Scientist: The target is a Pseudomonadota NAD(P)-binding domain-containing protein: MTTLFIAGASGLVGGRALALALADARVTRVIAPTRRPLLAHASLENPRLEALIDDAAPEGWRADGAICALGTTRKVAGSDAAFRAVDHDLVLAIAQRLRGAGVQRFTLVSSVGADPRSRVLYTRTKGEVEEAIGRLGFPSLTILRPGFLEGERAEYRPFERVVGAVLRLAGPVLPRSARVSPVSTVARLAVETAIAGSTGTRIIGPGEIAE

The starting binder is a nanobody, numbered sequentially along its chain: QVQLVESGGGLVQAGDSLRLSCAASGRLSSGGLRAWFRQAPGKEREFVAAIVWDIGLIYYADSVRGRFTISKDNAKNTVNLRMNSLKSEDTAIYYCAANEGGGNALTADPNDYDYWGQGTQVTVSS

In silico complex, binder last:
């Protein structure tokens, strides 16, 4: 019935989305490229990410819907350039290949505060990639903008400071937009919109995710 | 705090069956993996089977597929491993493991598991 493509399947949201997709009766095939191998599953194709990117053949990119949950932090990446290479350049390259292969429904896991005019590297990078993907012309584009993800708060203490700075720089604080976003809810929305997302562009923020 | 306690190991003959159990106490995420690993003498710890706790998605290593069955008992917070048609190469210490879910939830890498039991010995004689 449905083939899904999932980028970032080793990450927090992407890993949960993969598990949900493999358990969903509507999904018969999942393509999930990763750097390290995943547990094998009859419905899972798990190519090495670098090999898939280097191969021009469109078969590895053909899907009905796609989820991109790739992302890192400046701290984990080690430099501004390394961060942008993943959160902007790689994300956009994957989206371009998927669009070129005819993917109809694309879901991007972005972040609250994404704004291409932001003075903060993290939210500026997220906003810039949102805009670039928006120009690709996916018939169905969903942009999820979660807040702090449940289960990562202690590990991402510096991330909390970045989010706080974004809220101060962005002007009026939206209390619901700063709420913690359950990883399972973000992943479920990503899978649902990749399977059956409506035509057009939809942005889903932390308030709507928390509902 | 989180504790995993294995039981059911022992000495059996090739071709026999055994059932291992792992009881969990403390707070574990319902979206995480519960898994069995094993370690034979002189070898690295290797993945055997896993279940994604809340949705019931199951994985097996190729070496045990068709012979071993992982299952859960929600009421007892217990994950079980029924091992049929045991072979001498199944001789190992069997470990129960769990992670909190989310990222790396579909992983055979022992380093991606947060909690470990003490292990139970299974010895299969020919």
């Amino acid at each position: 019935m449905t083939t899904l493509f999932i980028a970032g399947a080793s990450g927090l949201v992407g890993g949960r989305a993969l598990a949900l997709a493999l358990a969903d009766a509507r999904v018969t095939r999942v393509i999930a490229p990763t750097r390290r191998p995943l547990l094998a599953h009859a419905s899972l194709e798990n190519p090495r990410l670098e090999a898939l990117i280097d191969d021009a053949a469109p078969e590895g990119w053909r899907a009905d819907g796609a989820i991109c949950a790739l992302g890192t932090t400046r701290k984990v990446a080690g430099s501004d350039a390394a961060f942008r290479a993943v959160d902007h350049d790689l994300v956009l390259a994957i989206a371009q290949r998927l669009r070129g292969a005819g993917v109809q429904r694309f879901t991007l896991v972005s972040s609250v505060g994404a704004d291409p005019r932001s003075r903060v590297l993290y939210t500026r990078t997220k906003g810039e990639v949102e805009e670039a993907i928006g120009r690709l012309g996916f018939p169905s584009l969903t942009i999820l903008r979660p807040g702090f993800l449940e289960g990562e708060r202690a590990e991402y203490r510096p991330f909390e400071r970045v989010v706080g700075a974004v809220l101060r720089l962005a002007g009026p604080v939206l209390p619901r937009s700063a709420r913690v976003s359950p990883v399972s809810t973000v992943a479920r929305l990503a899978v649902e919109t990749a399977i059956a997302g409506s035509t057009g562009t939809r942005i889903i923020g932390p308030g709507e995710i928390a509902e | 705090q989180v504790q995993l306690v294995e039981s059911g190991g022992g000495l059996v003959q090739a071709g026999d069956s055994l059932r291992l159990s792992c009881a969990a106490s403390g707070r574990l995420s319902s979206g995480g993996l519960r898994a069995w690993f094993r370690q034979a003498p002189g070898k690295e710890r290797e993945f055997v089977a896993a279940i994604v706790w809340d949705i019931g998605l199951i994985y097996y290593a190729d070496s045990v597929r068709g012979r071993f069955t992982i299952s859960k008992d929600n009421a007892k917070n217990t994950v079980n491993l029924r091992m049929n048609s045991l072979k001498s190469e199944d001789t190992a210490i069997y470990y129960c493991a769990a992670n909190e879910g989310g990222g790396n939830a579909l992983t055979a890498d022992p380093n991606d598991y947060d909690y470990w039991g003490q292990g139970t010995q299974v010895t299969v004689s020919s």

What does the site look like?

Colleague: The binder's CDR2 residues I55 and L57 rest on a target helix around A19, while D54 forms a salt bridge with target R16. Binder F47, Y59, L106 and A108 gather around L39 on a target loop, and D109 and D112 pair with target R36. All structures and binding outcomes here come from computation, not measurement.

Scientist: Does the first trial, G102D in CDR3, favour or disfavour binding?

Colleague: It favours predicted binding and is kept. The glycine only grazes target L12 and R16, whereas aspartate packs against target V183. That added surface may outweigh binder A108 losing its hold on target L39.

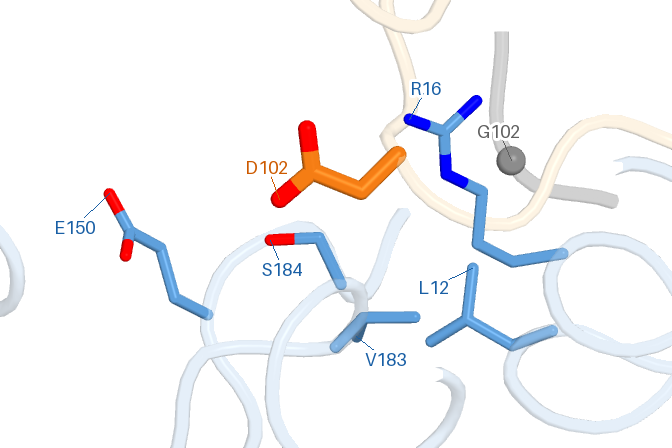
G102D near target L12, R16 and V183, with the old side chain gray, the new one orange and target residues blue. These views use one predicted model apiece and draw its polar contacts as dashes; some don't hold up in repeat predictions, and the text doesn't count them.

Scientist: Each trial builds on the best design so far. What's the effect of L57R in CDR2?

Colleague: Strongly negative, by prediction. Leucine lies against target A19 and L22, while the arginine variant has no reliable placement. This nonpolar patch probably accommodates a charge poorly.

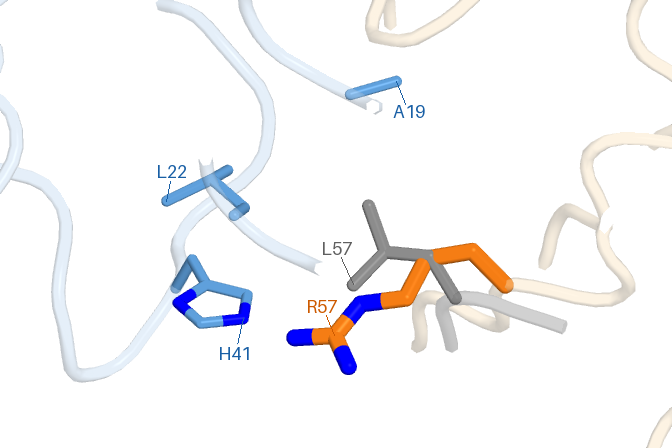
L57R beside target A19, L22 and H41.

Scientist: With G31E in CDR1 and L106F in CDR3, does the binder hold on more tightly?

Colleague: Seemingly yes, in the model, and both stay. Where glycine hardly reaches target R16, E31 packs against it and hydrogen-bonds to target S184. Binder F106 trades target L18 for G15, keeping A19 and the backbone hydrogen bond with L39. Either mutation could be responsible.

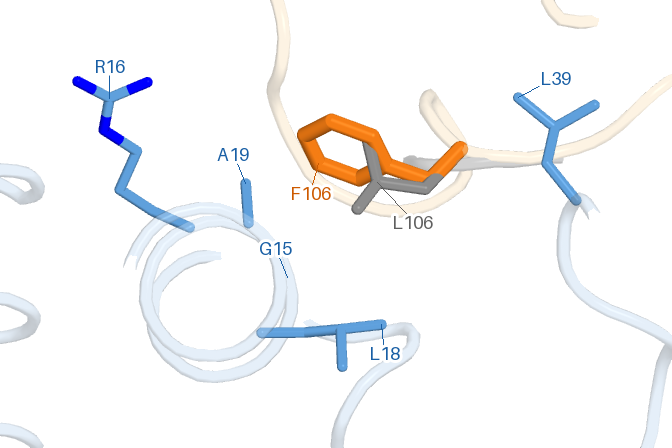
L106F among target G15, L18, A19 and L39.

Scientist: Suppose F106V and D114Y were introduced in CDR3. What would happen?

Colleague: Predicted binding would weaken. Valine keeps the backbone bond to target L39 and packs there, but leaves G15 and A19, perhaps being too short. Binder position 114 loses its faint contact with target R153.

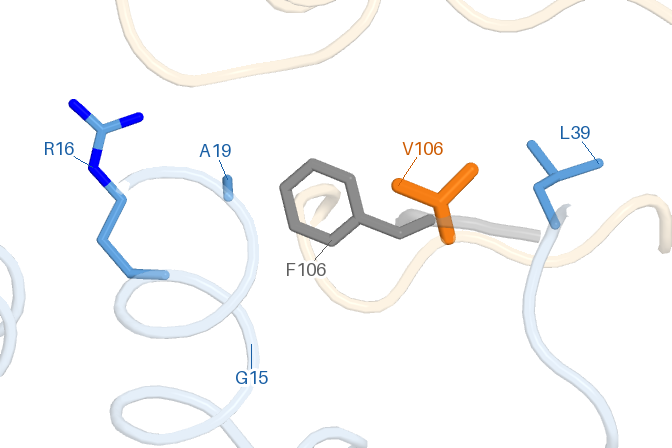
F106V near target G15, A19 and L39.

Scientist: Do G103R and F106W, both in CDR3, favour binding?

Colleague: They do in the prediction, and both carry forward. Binder R103 packs on target G11 and L12, which glycine merely brushes. Tryptophan retains phenylalanine's contacts and adds a hydrogen bond to the backbone of target G15, presumably through its ring NH. Their contributions can't be separated.

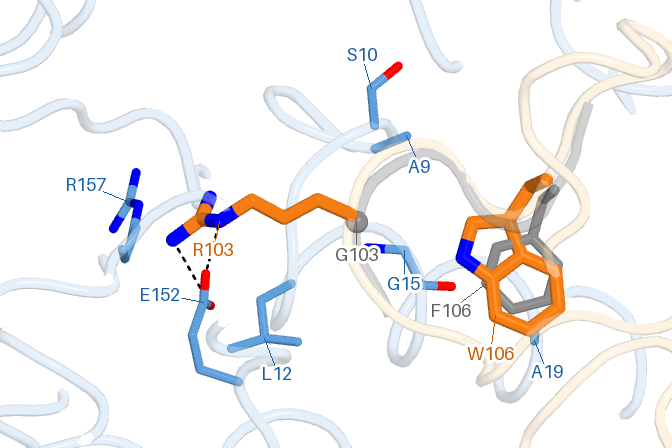
F106W and G103R with target S10, L12, G15 and A19.

Scientist: What's the effect of N104S in CDR3?

Colleague: Negative, as modelled. Asparagine's backbone hydrogen-bonds to the backbone of target S10. Serine still bonds to that target backbone, but the main-chain pairing goes, suggesting that loop geometry matters here.

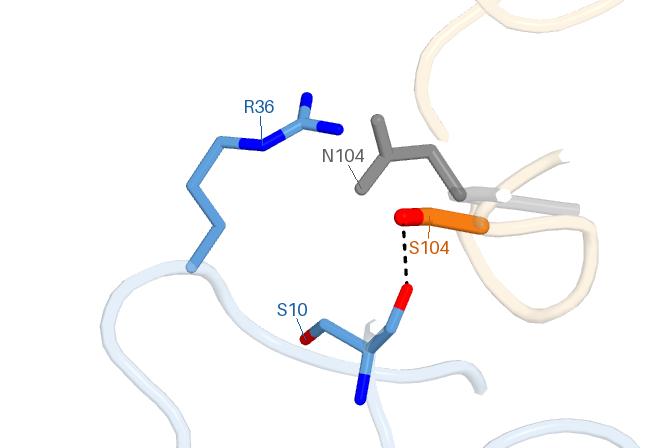
N104S beside target S10 and R36.

Scientist: Does the CDR3 variant D112E grip more tightly?

Colleague: Seemingly not; its predicted grip stays similar, so D112 remains. Either acid forms a salt bridge with target R36, which binder N104 now also hydrogen-bonds. Charge appears to matter more than length.

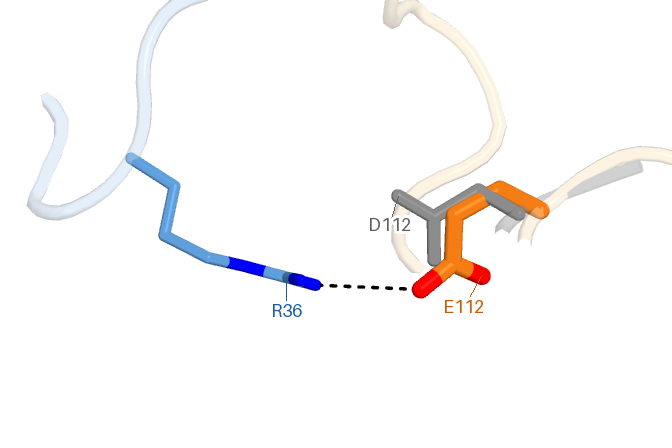
D112E beside target R36.

Scientist: Suppose we introduce L33V in CDR1 and N104R in CDR3?

Colleague: Binding is expected to weaken sharply. Binder position 33 loses its slight contact with target L39. R104 packs on target G11 but gives up the backbone pairing with S10, echoing the serine variant, though valine may share the blame.

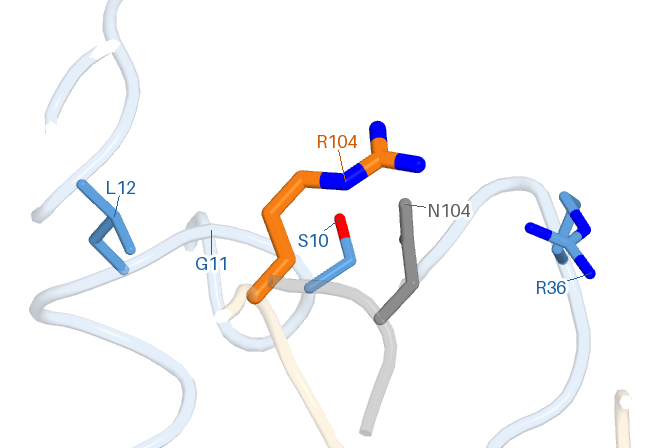
N104R near target S10, G11 and R36.

Scientist: Do D54K in CDR2 and D109L in CDR3 favour or disfavour binding?

Colleague: They strongly disfavour predicted binding, leaving no dependable pose. The aspartates pair with target R16 and R36 respectively. Lysine would repel an arginine, and leucine can't balance its charge.

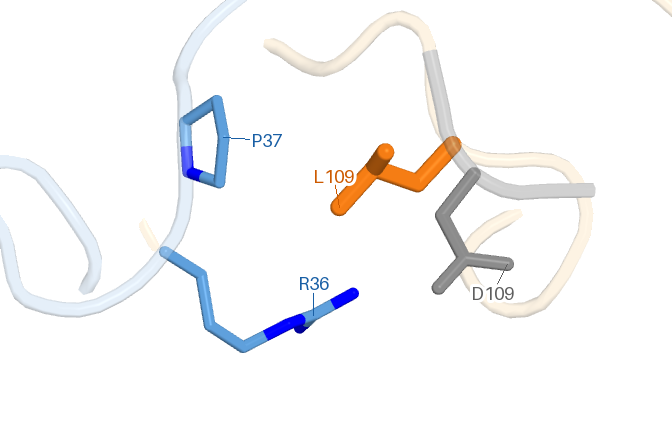
D109L near target R36 and P37, with the variant laid onto the earlier pose.

Scientist: What's the effect of R103M with D109E?

Colleague: Neutral in the model, so neither is adopted. Methionine packs on target G11 and L12 as arginine does, suggesting position 103 needs reach more than charge. E109 slips out of the salt bridge with target R36. Elsewhere, binder S29 meets target E152, and binder R27 nears the like-charged target R161.

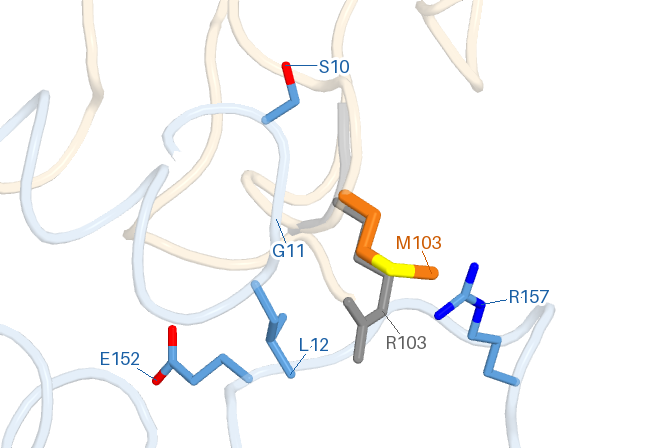
R103M beside target G11 and L12.

Scientist: Does the variant with E31I and W106L hold on better?

Colleague: Seemingly not; its modelled grip loosens greatly. Isoleucine still packs on target R16 but can't form the salt bridge E31 has by now. Leucine keeps the backbone bond to target L39 but exchanges G15 and A19 for L18. Binder N104 also unpairs from target S10.

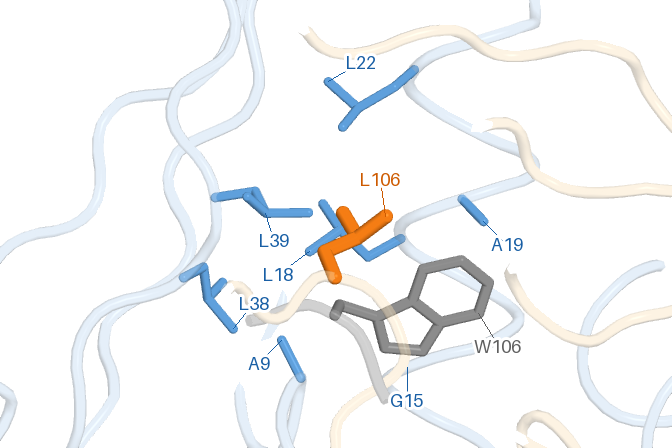
W106L among target G15, L18, A19 and L39.

Scientist: What would happen with Y59K in CDR2 plus W106F?

Colleague: Binding would probably weaken a great deal, with no trustworthy pose predicted. Tyrosine packs on target L39 and H41, and tryptophan on G15 and A19. Phenylalanine fits at 106 in an earlier design, so lysine is the likelier culprit.

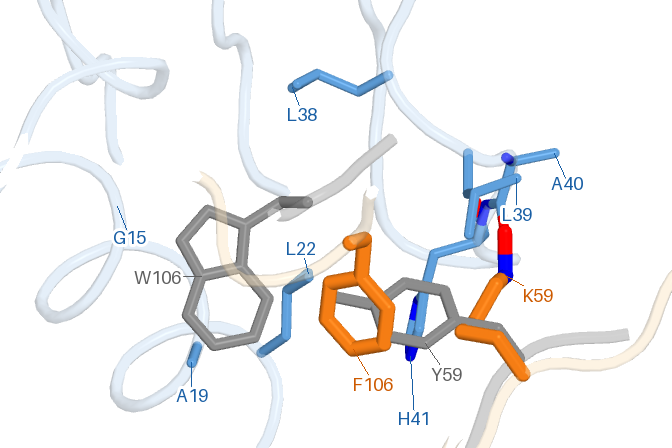
W106F and Y59K near target G15, A19, L39 and H41.

Scientist: Do T107N and D112N in CDR3 favour binding?

Colleague: They heavily disfavour it in the prediction. N107 packs on target L39, which threonine only skims, but uncharged N112 loses the salt bridge with target R36. The binder shifts, detaching its N104 from target S10 and its W106 from target G15.

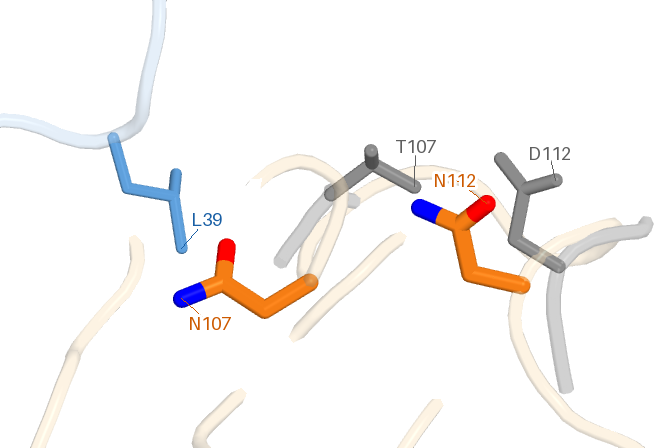
T107N and D112N with target L39, the old binder laid onto the new pose.

Scientist: And the effect of Y59P with D109K?

Colleague: Very negative, as computed. Proline keeps target L39 but loses H41. K109 makes no steady contact, plausibly repelled by target R36. The pose moves, and binder D102 loses the salt bridge it has by now with target R153.

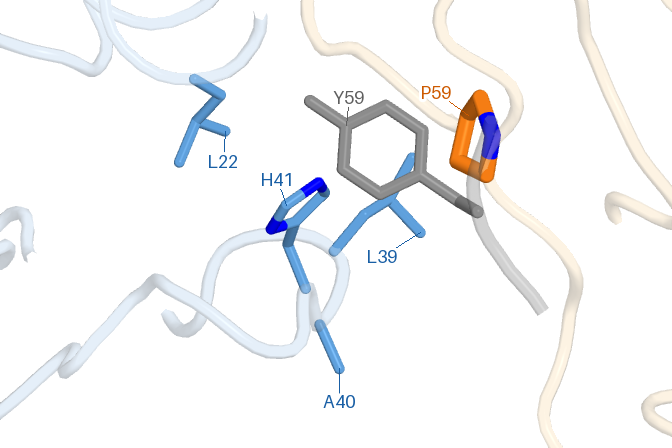
Y59P beside target L39 and H41.

Scientist: Do L57G and Y59T give a tighter hold?

Colleague: Seemingly not; the predicted hold is far looser. Glycine abandons target A19, L22 and A23. Threonine keeps target L39 and hydrogen-bonds to the backbone of A40, but loses H41. The binder shifts, suggesting these larger side chains help seat it.

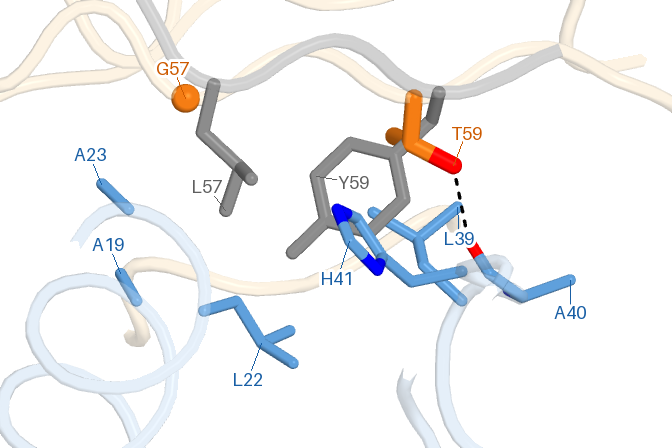
Y59T and L57G near target A19, L22, L39 and A40.

Scientist: Suppose I55V in CDR2 were combined with R103G?

Colleague: Binding would likely weaken, the model says. Valine touches target A23 instead of A19 and L20, and glycine gives up firm packing on target G11 and L12. Binder N104's pairing with target S10 goes too.

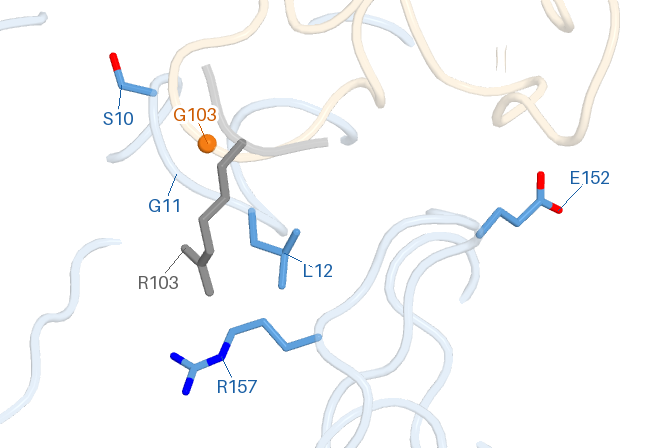
R103G near target S10, G11 and L12.

Scientist: Do L57K and the CDR3 mutation A108T favour binding?

Colleague: They strongly disfavour predicted binding, and no convincing pose emerges. Lysine, like arginine, would put a charge against target A19, L22 and A23. Binder A108 scarcely touches target L39, and threonine's role is unclear.

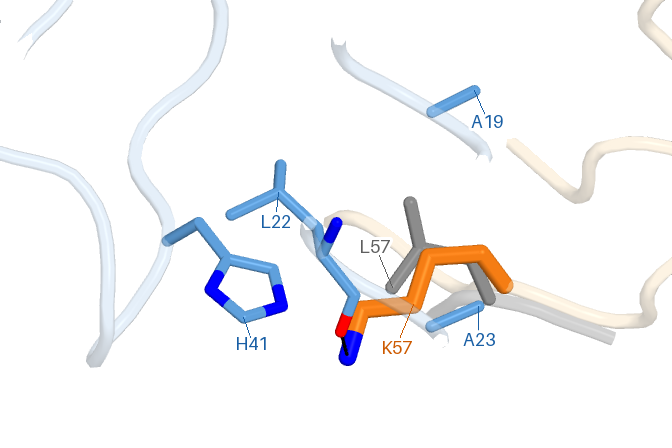
L57K beside target A19, L22 and A23.

Scientist: What's the effect of E31G with R103G?

Colleague: Negative, by prediction. The glycines give up the salt bridge with target R16 and the packing on G11 and L12. Binder N104 and W106 also lose their hydrogen bonds to target S10 and G15, perhaps because the loops are floppier.

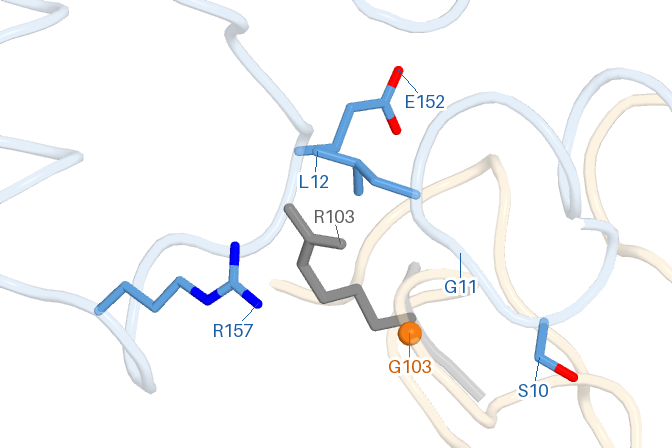
R103G with target S10, G11 and L12.

Scientist: Which design is best overall?

Colleague: The one carrying G31E, G102D, G103R and L106W, predicted to bind far better than the start, with a confidently modelled interface: QVQLVESGGGLVQAGDSLRLSCAASGRLSSEGLRAWFRQAPGKEREFVAAIVWDIGLIYYADSVRGRFTISKDNAKNTVNLRMNSLKSEDTAIYYCAANEGDRNAWTADPNDYDYWGQGTQVTVSS

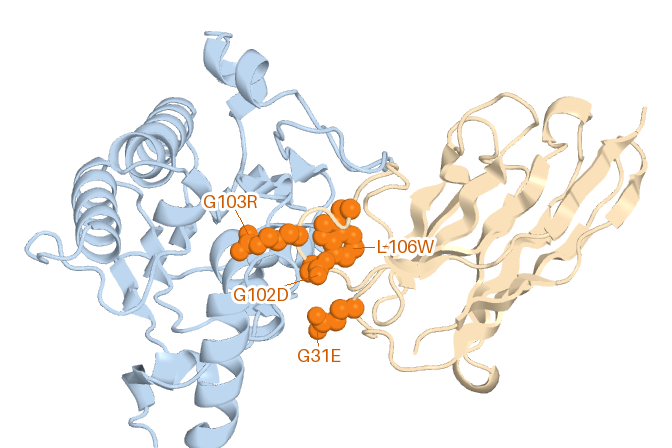
The final complex, target pale blue and binder pale orange, with side chains that differ from the start as orange spheres.

Scientist: So what does this target want from a binder?

Colleague: The predictions favour acids facing its arginines: binder E31 and D54 at R16, D109 and D112 at R36, and D102 and D114 at R153. Glutamate also serves at 112.

They favour nonpolar bulk too: binder I55 and L57 on the helix around target A19, and F47 and Y59 on target L39. In CDR3, they prefer a large aromatic at 106, tryptophan in the best design, a long side chain at 103 over target G11 and L12, and N104 pairing with the backbone of target S10.

They argue against positive charge at 57 or 59, shrinking 57, 59, 103 or 106, replacing N104, and neutralizing or reversing the acids. Most of those mutations come in pairs, so individual effects remain inferences.